How do you cover a mostly helical surface where aromatic and aliphatic side chains sit right beside lysines, an arginine and several acids? Burying nonpolar surface generally pays, but any charged or polar group that loses its water needs a new partner. That is the problem posed by this site on an immunity protein 63 domain-containing protein from Enterobacterales, and the binder here is an antibody Fv. All the structures and binding effects below come from computation, and none has been measured.

Target sequence: MATPYLEIHGKEYHFIVNERGTEIARKVTLSDDEILYWFVECGVVGLATKYAAMNSSPEKEFRDVYFRKQYSLMLSIKPEWATRKHKEFTEILSA

Starting Fv: VH: QVQLVQSGAEVKKPGASVKVSCKASGYTFTKYGIHWVRQAPGQGLEWMGYIKPKNGETKYNEKFRGKATMTSDTSASTAYMELSSLRSDDTAVYYCARDAGFLYGFPYWGQGTTVTVSS VL: DIVMTQSPSTLSASVGDRVTITCKASQDIEIGLAWYQQKPGKAPKLLISDASVLQSGVPSRFSGSGSGTEFTLTISSLQPDDFATYFCQQYFTYPFTFGQGTKLEIK

Predicted starting complex, target first:
């Protein structure tokens, strides 16, 4: 599984994902908060995926468990990031 | 400025039906669910179910399945709850409440509609 | 159904006191819990969502904590305006359920 890494180019933070020697994604930001969010989000998504795989049921669909777990993990780290996830999930569910 | 305005109080006889309305304003009606909560005199709160105005999807507390019917009219930004075969123990205040999409409890409530069922 | 049990059922306290209301869930509900304040003749008012998230316009003397099966609402310095009945509600799984309420009397 590809693990993201950081490069710093002057004032720019570069969030980079390589897979088998090929760059498959690159995101750039000047913001300390944004670069931290991207790395934390990767960990949160991984944990929530494993959790939802073990804890979904007919009464608790995988996506709902997955979204709720991401939200609760973010809330324990930084409430502003949880608010960001809440907005994102609300848009996905209302689309 | 989100607002839920409910229809006025109703007095009914046993066996009748009543339809309570909940008119929403100040937000995109189809973005959030509308829930119904009852409170019998001097009692706690009881969740009855929801409707999602976007697609008409409903979920009922099994206790109220067959008693309550929840509908909505997107063009009027209005949700409805009809109670059928009224009995005296259906006497309560009925609230509509808006969720927060991703289930944050209910940040907005209507003022309540008192339904009195007396013989 | 998940049973929400509040304690105490009635609480008497003086202005300036720190008060705590407890809500216990019959099953693990993670952080899927809200707290409401209700005054006579009025609709409930959401105070706290997701166990600990203070709602906009709610005084900072209100706080919530807990996860899993035990939750608390705390008022750090009781004010006359805080006379009300308080309810917890779980929204983790259907049907959503409320606690039986805690009546807070100020004397």
């Amino acid at each position: 599984m590809a693990t993201p890494y950081l490069e710093i180019h002057g004032k720019e933070y570069h969030f980079i994902v390589n897979e088998r020697g090929t760059e498959i994604a690159r995101k750039v930001t000047l913001s300390d908060d944004e670069i931290l969010y991207w790395f934390v989000e990767c960990g949160v998504v991984g944990l929530a995926t494993k959790y939802a795989a073990m804890n979904s049921s007919p009464e608790k669909e995988f996506r709902d468990v997955y979204f709720r777990k991401q939200y609760s993990l973010m809330l324990s780290i930084k409430p502003e990031w949880a608010t960001r996830k809440h907005k994102e999930f609300t848009e996905i569910l209302s689309a | 400025q989100v607002q839920l305005v409910q229809s006025g109080a109703e007095v009914k006889k046993p066996g009748a039906s009543v339809k309570v309305s909940c008119k929403a304003s100040g937000y995109t009606f189809t973005k959030y669910g509308i829930h119904w909560v009852r409170q019998a005199p001097g009692q706690g709160l009881e969740w009855m179910g929801y409707i999602k105005p976007k697609n008409g999807e409903t979920k009922y507390n099994e206790k109220f399945r067959g008693k309550a019917t929840m509908t909505s009219d997107t063009s009027a930004s209005t949700a409805y709850m009809e109670l059928s075969s009224l009995r005296s123990d259906d006497t309560a205040v009925y609230y509509c409440a808006r969720d927060a999409g991703f289930l944050y409890g209910f940040p907005y409530w209507g003022q309540g509609t008192t339904v009195t069922v007396s013989s | 159904d998940i049973v929400m049990t509040q304690s105490p059922s009635t609480l008497s306290a003086s202005v300036g006191d720190r008060v705590t209301i407890t809500c216990k869930a019959s099953q693990d509900i993670e952080i899927g819990l809200a707290w409401y304040q209700q005054k006579p003749g009025k609709a409930p008012k959401l105070l706290i969502s997701d166990a600990s998230v203070l709602q906009s316009g709610v005084p900072s003397r209100f706080s919530g904590s807990g996860s899993g099966t035990e939750f608390t609402l705390t008022i750090s310095s009781l004010q006359p305006d805080d006379f009300a009945t308080y309810f917890c509600q779980q929204y983790f799984t259907y049907p959503f359920t409320f606690g039986q309420g805690t009546k807070l009397e100020i004397k």

H: and L: mark the binder's heavy and light chains, and residues without a prefix belong to the target. Numbering runs sequentially along each chain rather than following an antibody scheme. Each design is built on and compared with the incumbent, the best design so far.

The first design changes L:threonine 93 to valine, and predicted binding is essentially unchanged. In CDR-L3, the threonine only grazes Glu59, while the valine rests against Lys60. Elsewhere, H:Lys54 stops packing against Ser94. Swapping a hydroxyl for a methyl preserves the branched shape, which may be why it matters so little. The starting Fv remains the incumbent.

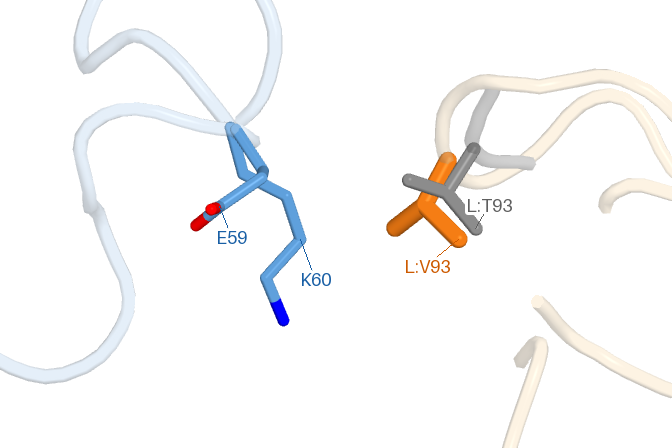
L:threonine 93 to valine near Glu59 and Lys60, with the old side chain gray, the new one orange and target residues blue. These views use one predicted model apiece and draw its polar contacts as dashes; the text goes by what most predictions agree on, which may be fewer bonds.

Changing L:tyrosine 91 to tryptophan is neither favored nor disfavored by the calculation. This CDR-L3 tyrosine just brushes Arg68, and the tryptophan finds no lasting contact. H:Tyr104 gains packing and a hydrogen bond with Arg68, but the losses include the salt bridge from H:Lys31 to Glu91. The changes may simply cancel, and the edit is not kept.

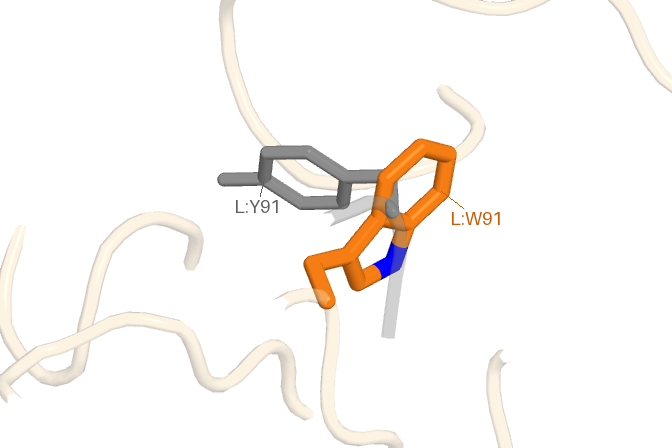
L:tyrosine 91 to tryptophan, with no target residue near enough to be drawn.

With L:phenylalanine 92 changed to serine, the modelled interface holds about level. The CDR-L3 ring lies against Lys60, whereas the serine variant has a backbone hydrogen bond with Arg68. The new polar contact plausibly offsets the lost packing, and the incumbent stays.

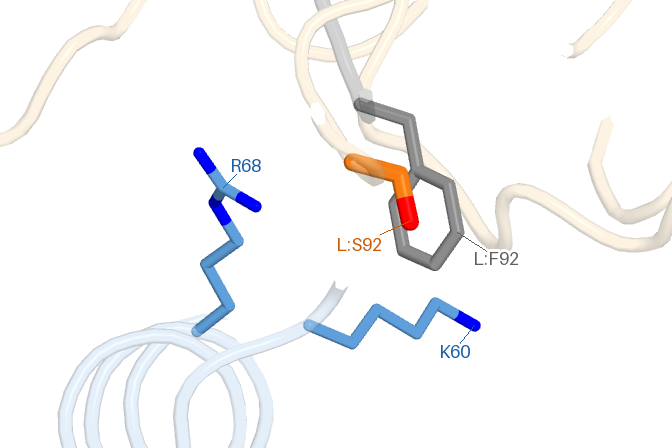
L:phenylalanine 92 to serine, with Lys60 and Arg68.

The design carrying L:valine 53 to tryptophan is predicted to bind more weakly. The valine, in CDR-L2, makes a compact nonpolar contact with Leu75. An indole may be too large for that spot, but the variant cannot be placed reliably on the target, so crowding is only a guess. Valine is retained.

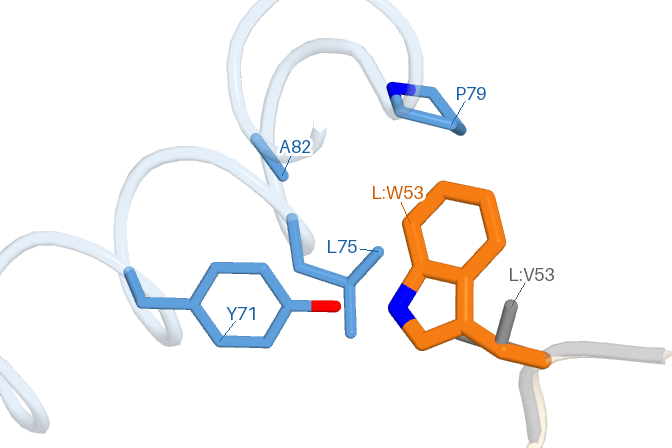
L:valine 53 to tryptophan, overlaid on the earlier design's pose, with Tyr71, Leu75, Pro79 and Ala82.

Pairing H:glycine 101 to serine with L:phenylalanine 92 to tryptophan is predicted to boost binding greatly. In CDR-H3, the glycine hardly reaches Thr90, and the serine packs against it. The tryptophan keeps the phenylalanine's contact with Lys60 and extends to Tyr51 and Arg68. L:Glu30 trades its hydrogen bond with Tyr51 for one with Ser72 and gains a salt bridge to Lys69, although H:Glu57 now sits near the similarly charged Glu61.

A broad indole suits an aromatic neighbor and long cationic side chains, and serine could fill a small gap while stiffening its loop. Because the edits arrive together, neither can claim the gain alone. Both are carried forward in the new incumbent.

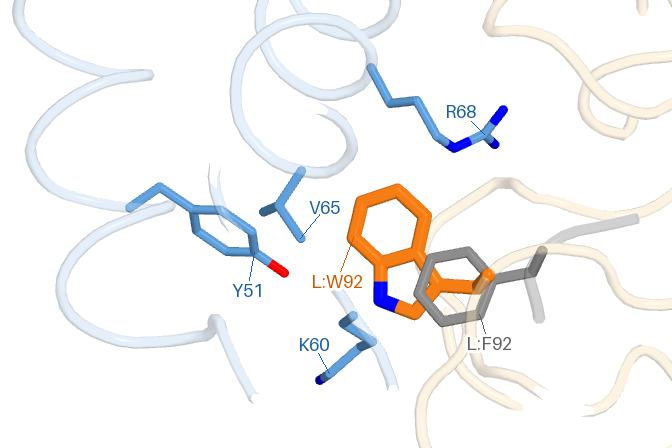
L:phenylalanine 92 to tryptophan, with Tyr51, Lys60, Val65 and Arg68.

When H:leucine 103 to tyrosine is combined with L:serine 52 to proline, the modelled interface deteriorates. The CDR-H3 leucine touches both Tyr71 and His86, and the tyrosine keeps only His86. In CDR-L2, proline settles against Leu75, which the serine only skims. L:Ile31 picks up Tyr71, but L:Tyr94 loses its backbone hydrogen bond to Glu59. Either an ill-fitting ring or proline's constrained backbone could be responsible, and both edits are dropped.

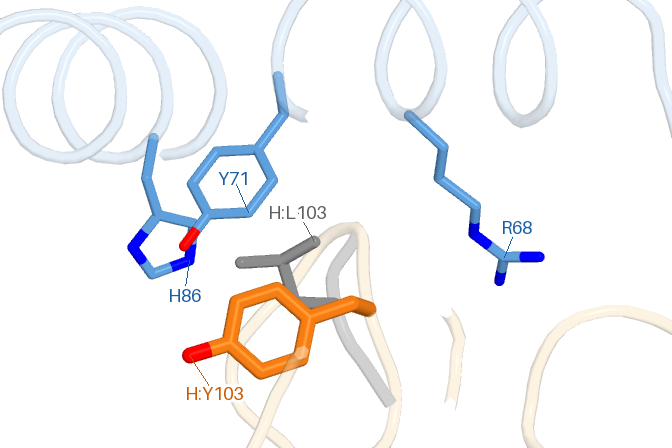
H:leucine 103 to tyrosine, with Arg68, Tyr71 and His86.

Taking H:serine 101 to tyrosine is strongly disfavored by the calculation. The ring keeps the Thr90 contact and adds Leu93, yet H:Lys31 comes away from Ser94 and L:Thr93 from Glu59. Losses on both chains suggest that bulk here shifts the seating of the whole Fv, at a cost that separating H:Glu57 from Glu61 does not repay. Serine stays.

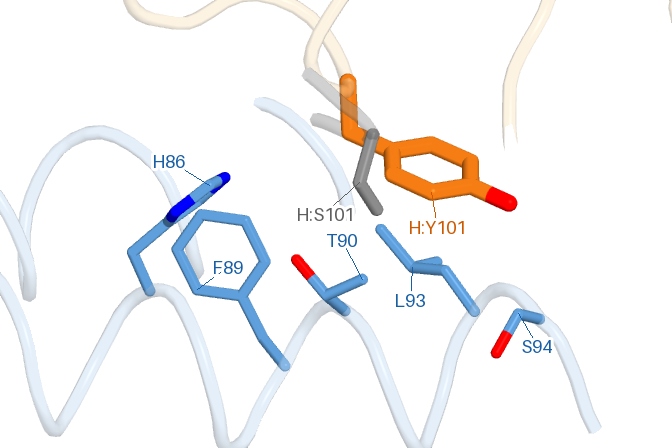
H:serine 101 to tyrosine, with His86, Phe89, Thr90, Leu93 and Ser94.

A design with L:tryptophan 92 to phenylalanine and L:tyrosine 94 to alanine is predicted to bind about as well as the incumbent. Packing against Tyr51, Lys60 and Arg68 gives way to a backbone hydrogen bond with Arg68. Further along CDR-L3, alanine loses the tyrosine's packing and backbone hydrogen bond with Glu59. The contacts do not explain why this costs so little. It hints that H:Ser101 supplies much of the earlier gain, though the alanine could also be compensating for the missing indole. Neither edit is adopted.

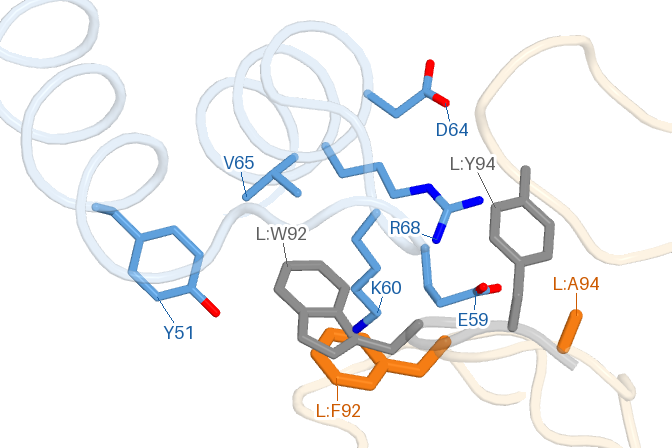
L:tryptophan 92 to phenylalanine and L:tyrosine 94 to alanine, with Tyr51, Glu59, Lys60, Asp64, Val65 and Arg68.

Switching H:lysine 54 to tryptophan is predicted to diminish binding. From CDR-H2, the lysine lies along Ser94 and hydrogen bonds to the backbone of Leu93 and Ala95. Tryptophan packs against Leu93 and Ser94 but loses the Ala95 bond, and L:Glu30 lets go of Ser72. A flexible amine probably serves the backbone oxygens at this end of the target better than a rigid ring does, and the lysine remains.

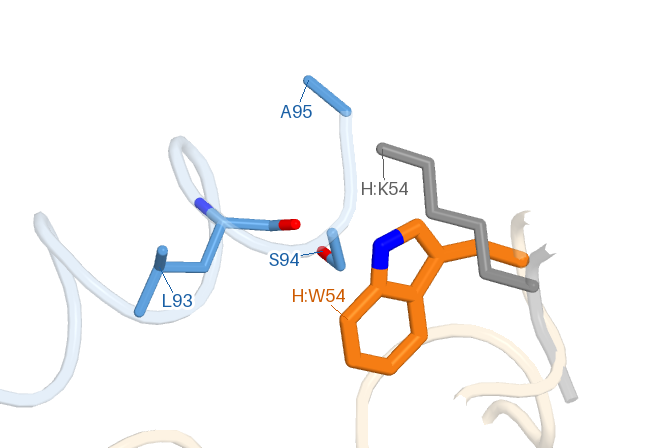
H:lysine 54 to tryptophan, with Leu93, Ser94 and Ala95.

The calculation disfavors L:serine 52 to tyrosine. A glancing contact with Leu75 becomes real packing, so the contacts alone do not account for the result. Proline also packs there in a disfavored design, which suggests that covering Leu75 from this position offers little. The edit is discarded.

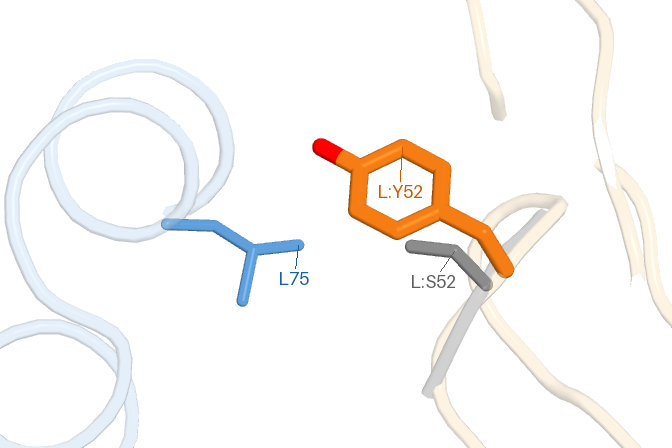
L:serine 52 to tyrosine, beside Leu75.

Together, H:leucine 103 to phenylalanine and L:tyrosine 94 to isoleucine give a design that is predicted to bind more weakly. Phenylalanine holds Tyr71 but loses His86, and isoleucine gives up the tyrosine's contacts with Glu59. Each aromatic tried at H:103 thus keeps only part of what leucine touches. Leucine's branched shape may bridge the site better, though a second edit clouds both comparisons. The incumbent is unchanged.

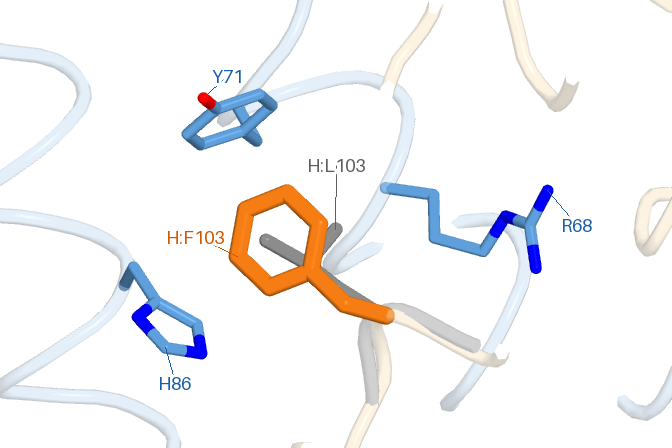
H:leucine 103 to phenylalanine, with Arg68, Tyr71 and His86.

On changing H:phenylalanine 102 to tryptophan, the modelled interface deteriorates. This CDR-H3 phenylalanine nestles among Phe67, Arg68, Tyr71, His86, Phe89 and Leu93. Tryptophan touches the same residues, but the backbone hydrogen bond with Arg68 disappears, as does the packing of H:Lys31 against Ser94. The pocket seems to accept the larger ring only by displacing its surroundings, so phenylalanine is kept.

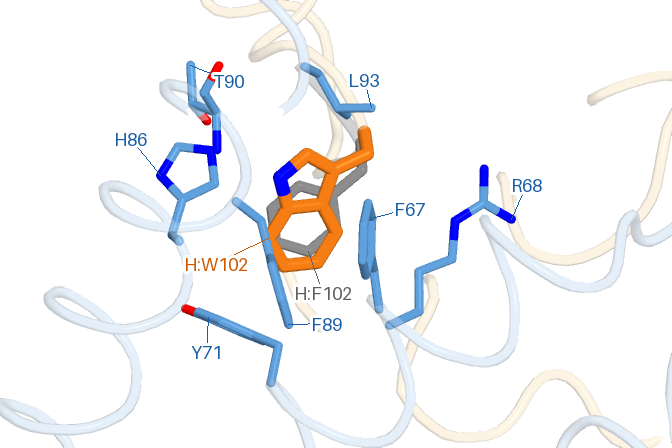
H:phenylalanine 102 to tryptophan, among Phe67, Arg68, Tyr71, His86, Phe89, Thr90 and Leu93.

The combination of L:isoleucine 31 to threonine and L:tyrosine 94 to lysine is predicted to diminish binding. In CDR-L1, the smaller threonine loses the isoleucine's packing against Ser72. The lysine preserves the backbone bond to Glu59 and forms a salt bridge with Asp64, which H:Tyr104 also engages. However, the hydrogen bonds from L:Asp50 to Tyr71 and from L:Glu30 to Ser72 are gone. The losses along that helix may outweigh the new charge pair, and neither edit is kept.

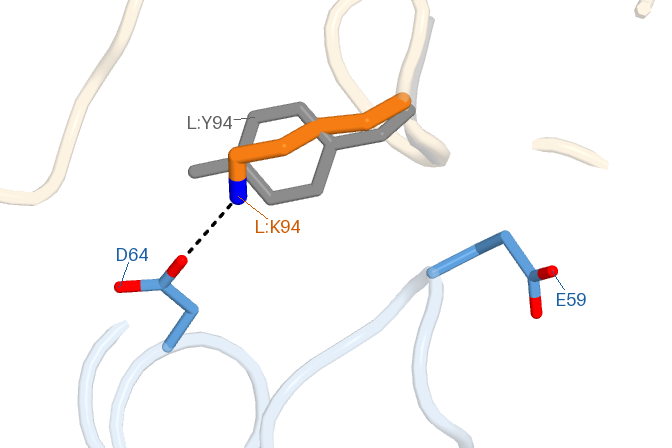
L:tyrosine 94 to lysine, with Glu59 and Asp64.

With L:glycine 32 changed to lysine, the Fv is predicted to bind far more weakly. This CDR-L1 glycine has no persistent target contact, and the variant yields no trustworthy binding geometry. A long cation near Arg68 and Lys69 could bring both crowding and repulsion, but that is conjecture. Glycine stays.

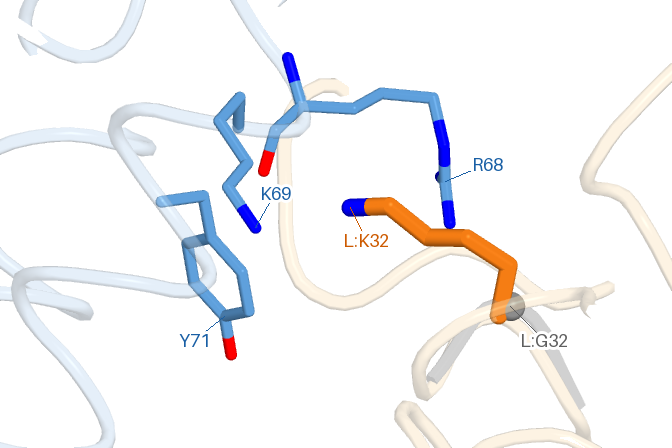
L:glycine 32 to lysine, superimposed on the earlier design's pose, with Arg68, Lys69 and Tyr71.

Editing L:glutamate 30 to tryptophan makes the modelled interface deteriorate sharply. The CDR-L1 glutamate forms a salt bridge with Lys69 and a hydrogen bond with Ser72, while the tryptophan merely leans on Ser72. Losing the charge pair is the likely cost, and a new hydrogen bond from H:Tyr104 to Asp64 does not rescue it. The edit is rejected.

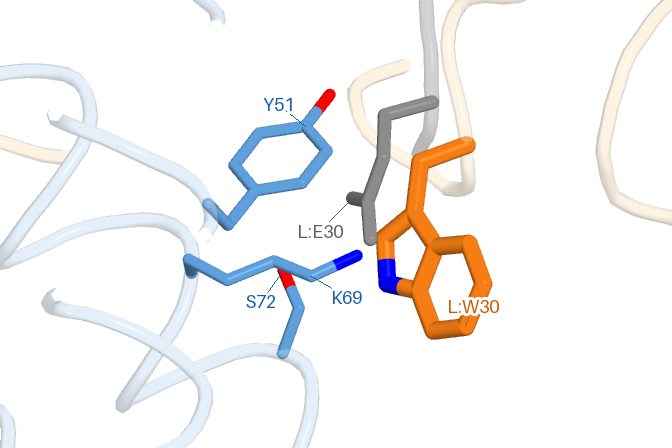
L:glutamate 30 to tryptophan, with Tyr51, Lys69 and Ser72.

A design joining L:glutamate 30 to serine with L:valine 53 to leucine is heavily disfavored by the calculation. Its placement is too uncertain to say what replaces the glutamate's bonds to Lys69 and Ser72 or the valine's contact with Leu75. The result fits a need for the acid at L:30, a size limit at L:53, or both. The incumbent stands.

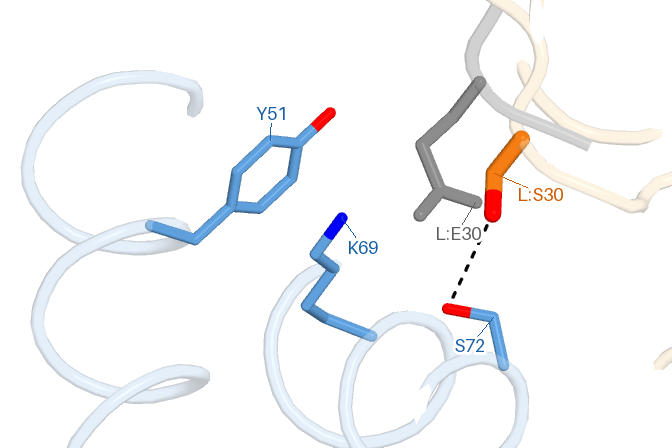
L:glutamate 30 to serine, with Tyr51, Lys69 and Ser72.

Changing H:glycine 105 to tyrosine gives a design that is predicted to bind more tightly. The glycine makes no stable contact and the tyrosine only brushes His86, so the benefit is probably indirect. Its neighbor H:Tyr104 now packs against Asp64 and hydrogen bonds to it, while L:Glu30 moves its hydrogen bond from Ser72 to Tyr51. Replacing a flexible glycine may steady CDR-H3. Those same contacts also appear in disfavored designs, so they are no guarantee by themselves. The edit is carried forward.

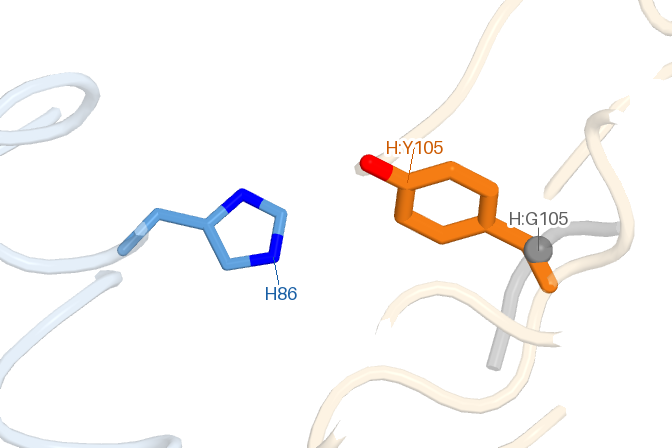
H:glycine 105 to tyrosine, beside His86.

That design is the best overall. It differs from the start by H:Ser101, H:Tyr105 and L:Trp92, its interface is modelled with confidence, and it is predicted to bind far more tightly than the starting Fv.

Final Fv: VH: QVQLVQSGAEVKKPGASVKVSCKASGYTFTKYGIHWVRQAPGQGLEWMGYIKPKNGETKYNEKFRGKATMTSDTSASTAYMELSSLRSDDTAVYYCARDASFLYYFPYWGQGTTVTVSS VL: DIVMTQSPSTLSASVGDRVTITCKASQDIEIGLAWYQQKPGKAPKLLISDASVLQSGVPSRFSGSGSGTEFTLTISSLQPDDFATYFCQQYWTYPFTFGQGTKLEIK

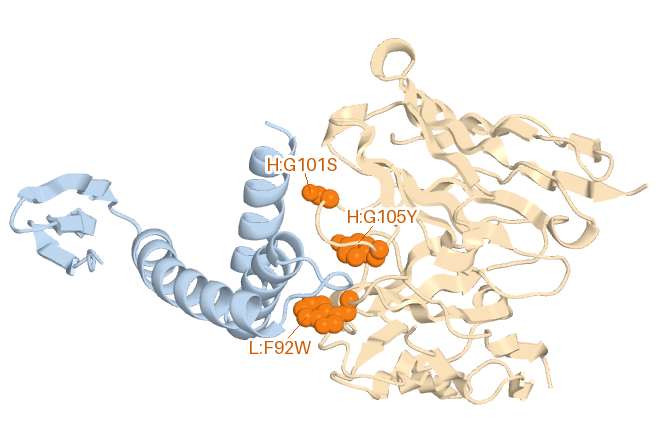
The whole final complex, with the target pale blue, the binder pale orange and the side chains that differ from the start as orange spheres.

Against this target, the predictions favor a closely fitted nonpolar center: phenylalanine at H:102 in the pocket between the helices, leucine at H:103 spanning Tyr71 and His86, and a small serine at H:101 against Thr90. Tyrosine at H:105 appears to support that loop, with H:Tyr104 reaching Asp64. Around the center, they favor an acid at L:30 facing Lys69, lysine at H:54 for the target's terminal backbone, and a compact valine at L:53 on Leu75. The best model also retains L:Ile31 against Ser72, L:Asp50 bonded to Tyr71 and H:Lys31 paired with Glu91. Tryptophan at L:92 covers Tyr51, Lys60 and Arg68, though CDR-L3 tolerates several substitutions and the indole is not shown to be essential.

The predictions argue against removing the charge at L:30, putting lysine in place of L:Gly32, enlarging the ring at H:102, or adding large aromatics at H:54, H:101, L:52 and L:53. On this surface, a bigger side chain can touch more of the target and still be predicted to bind more weakly.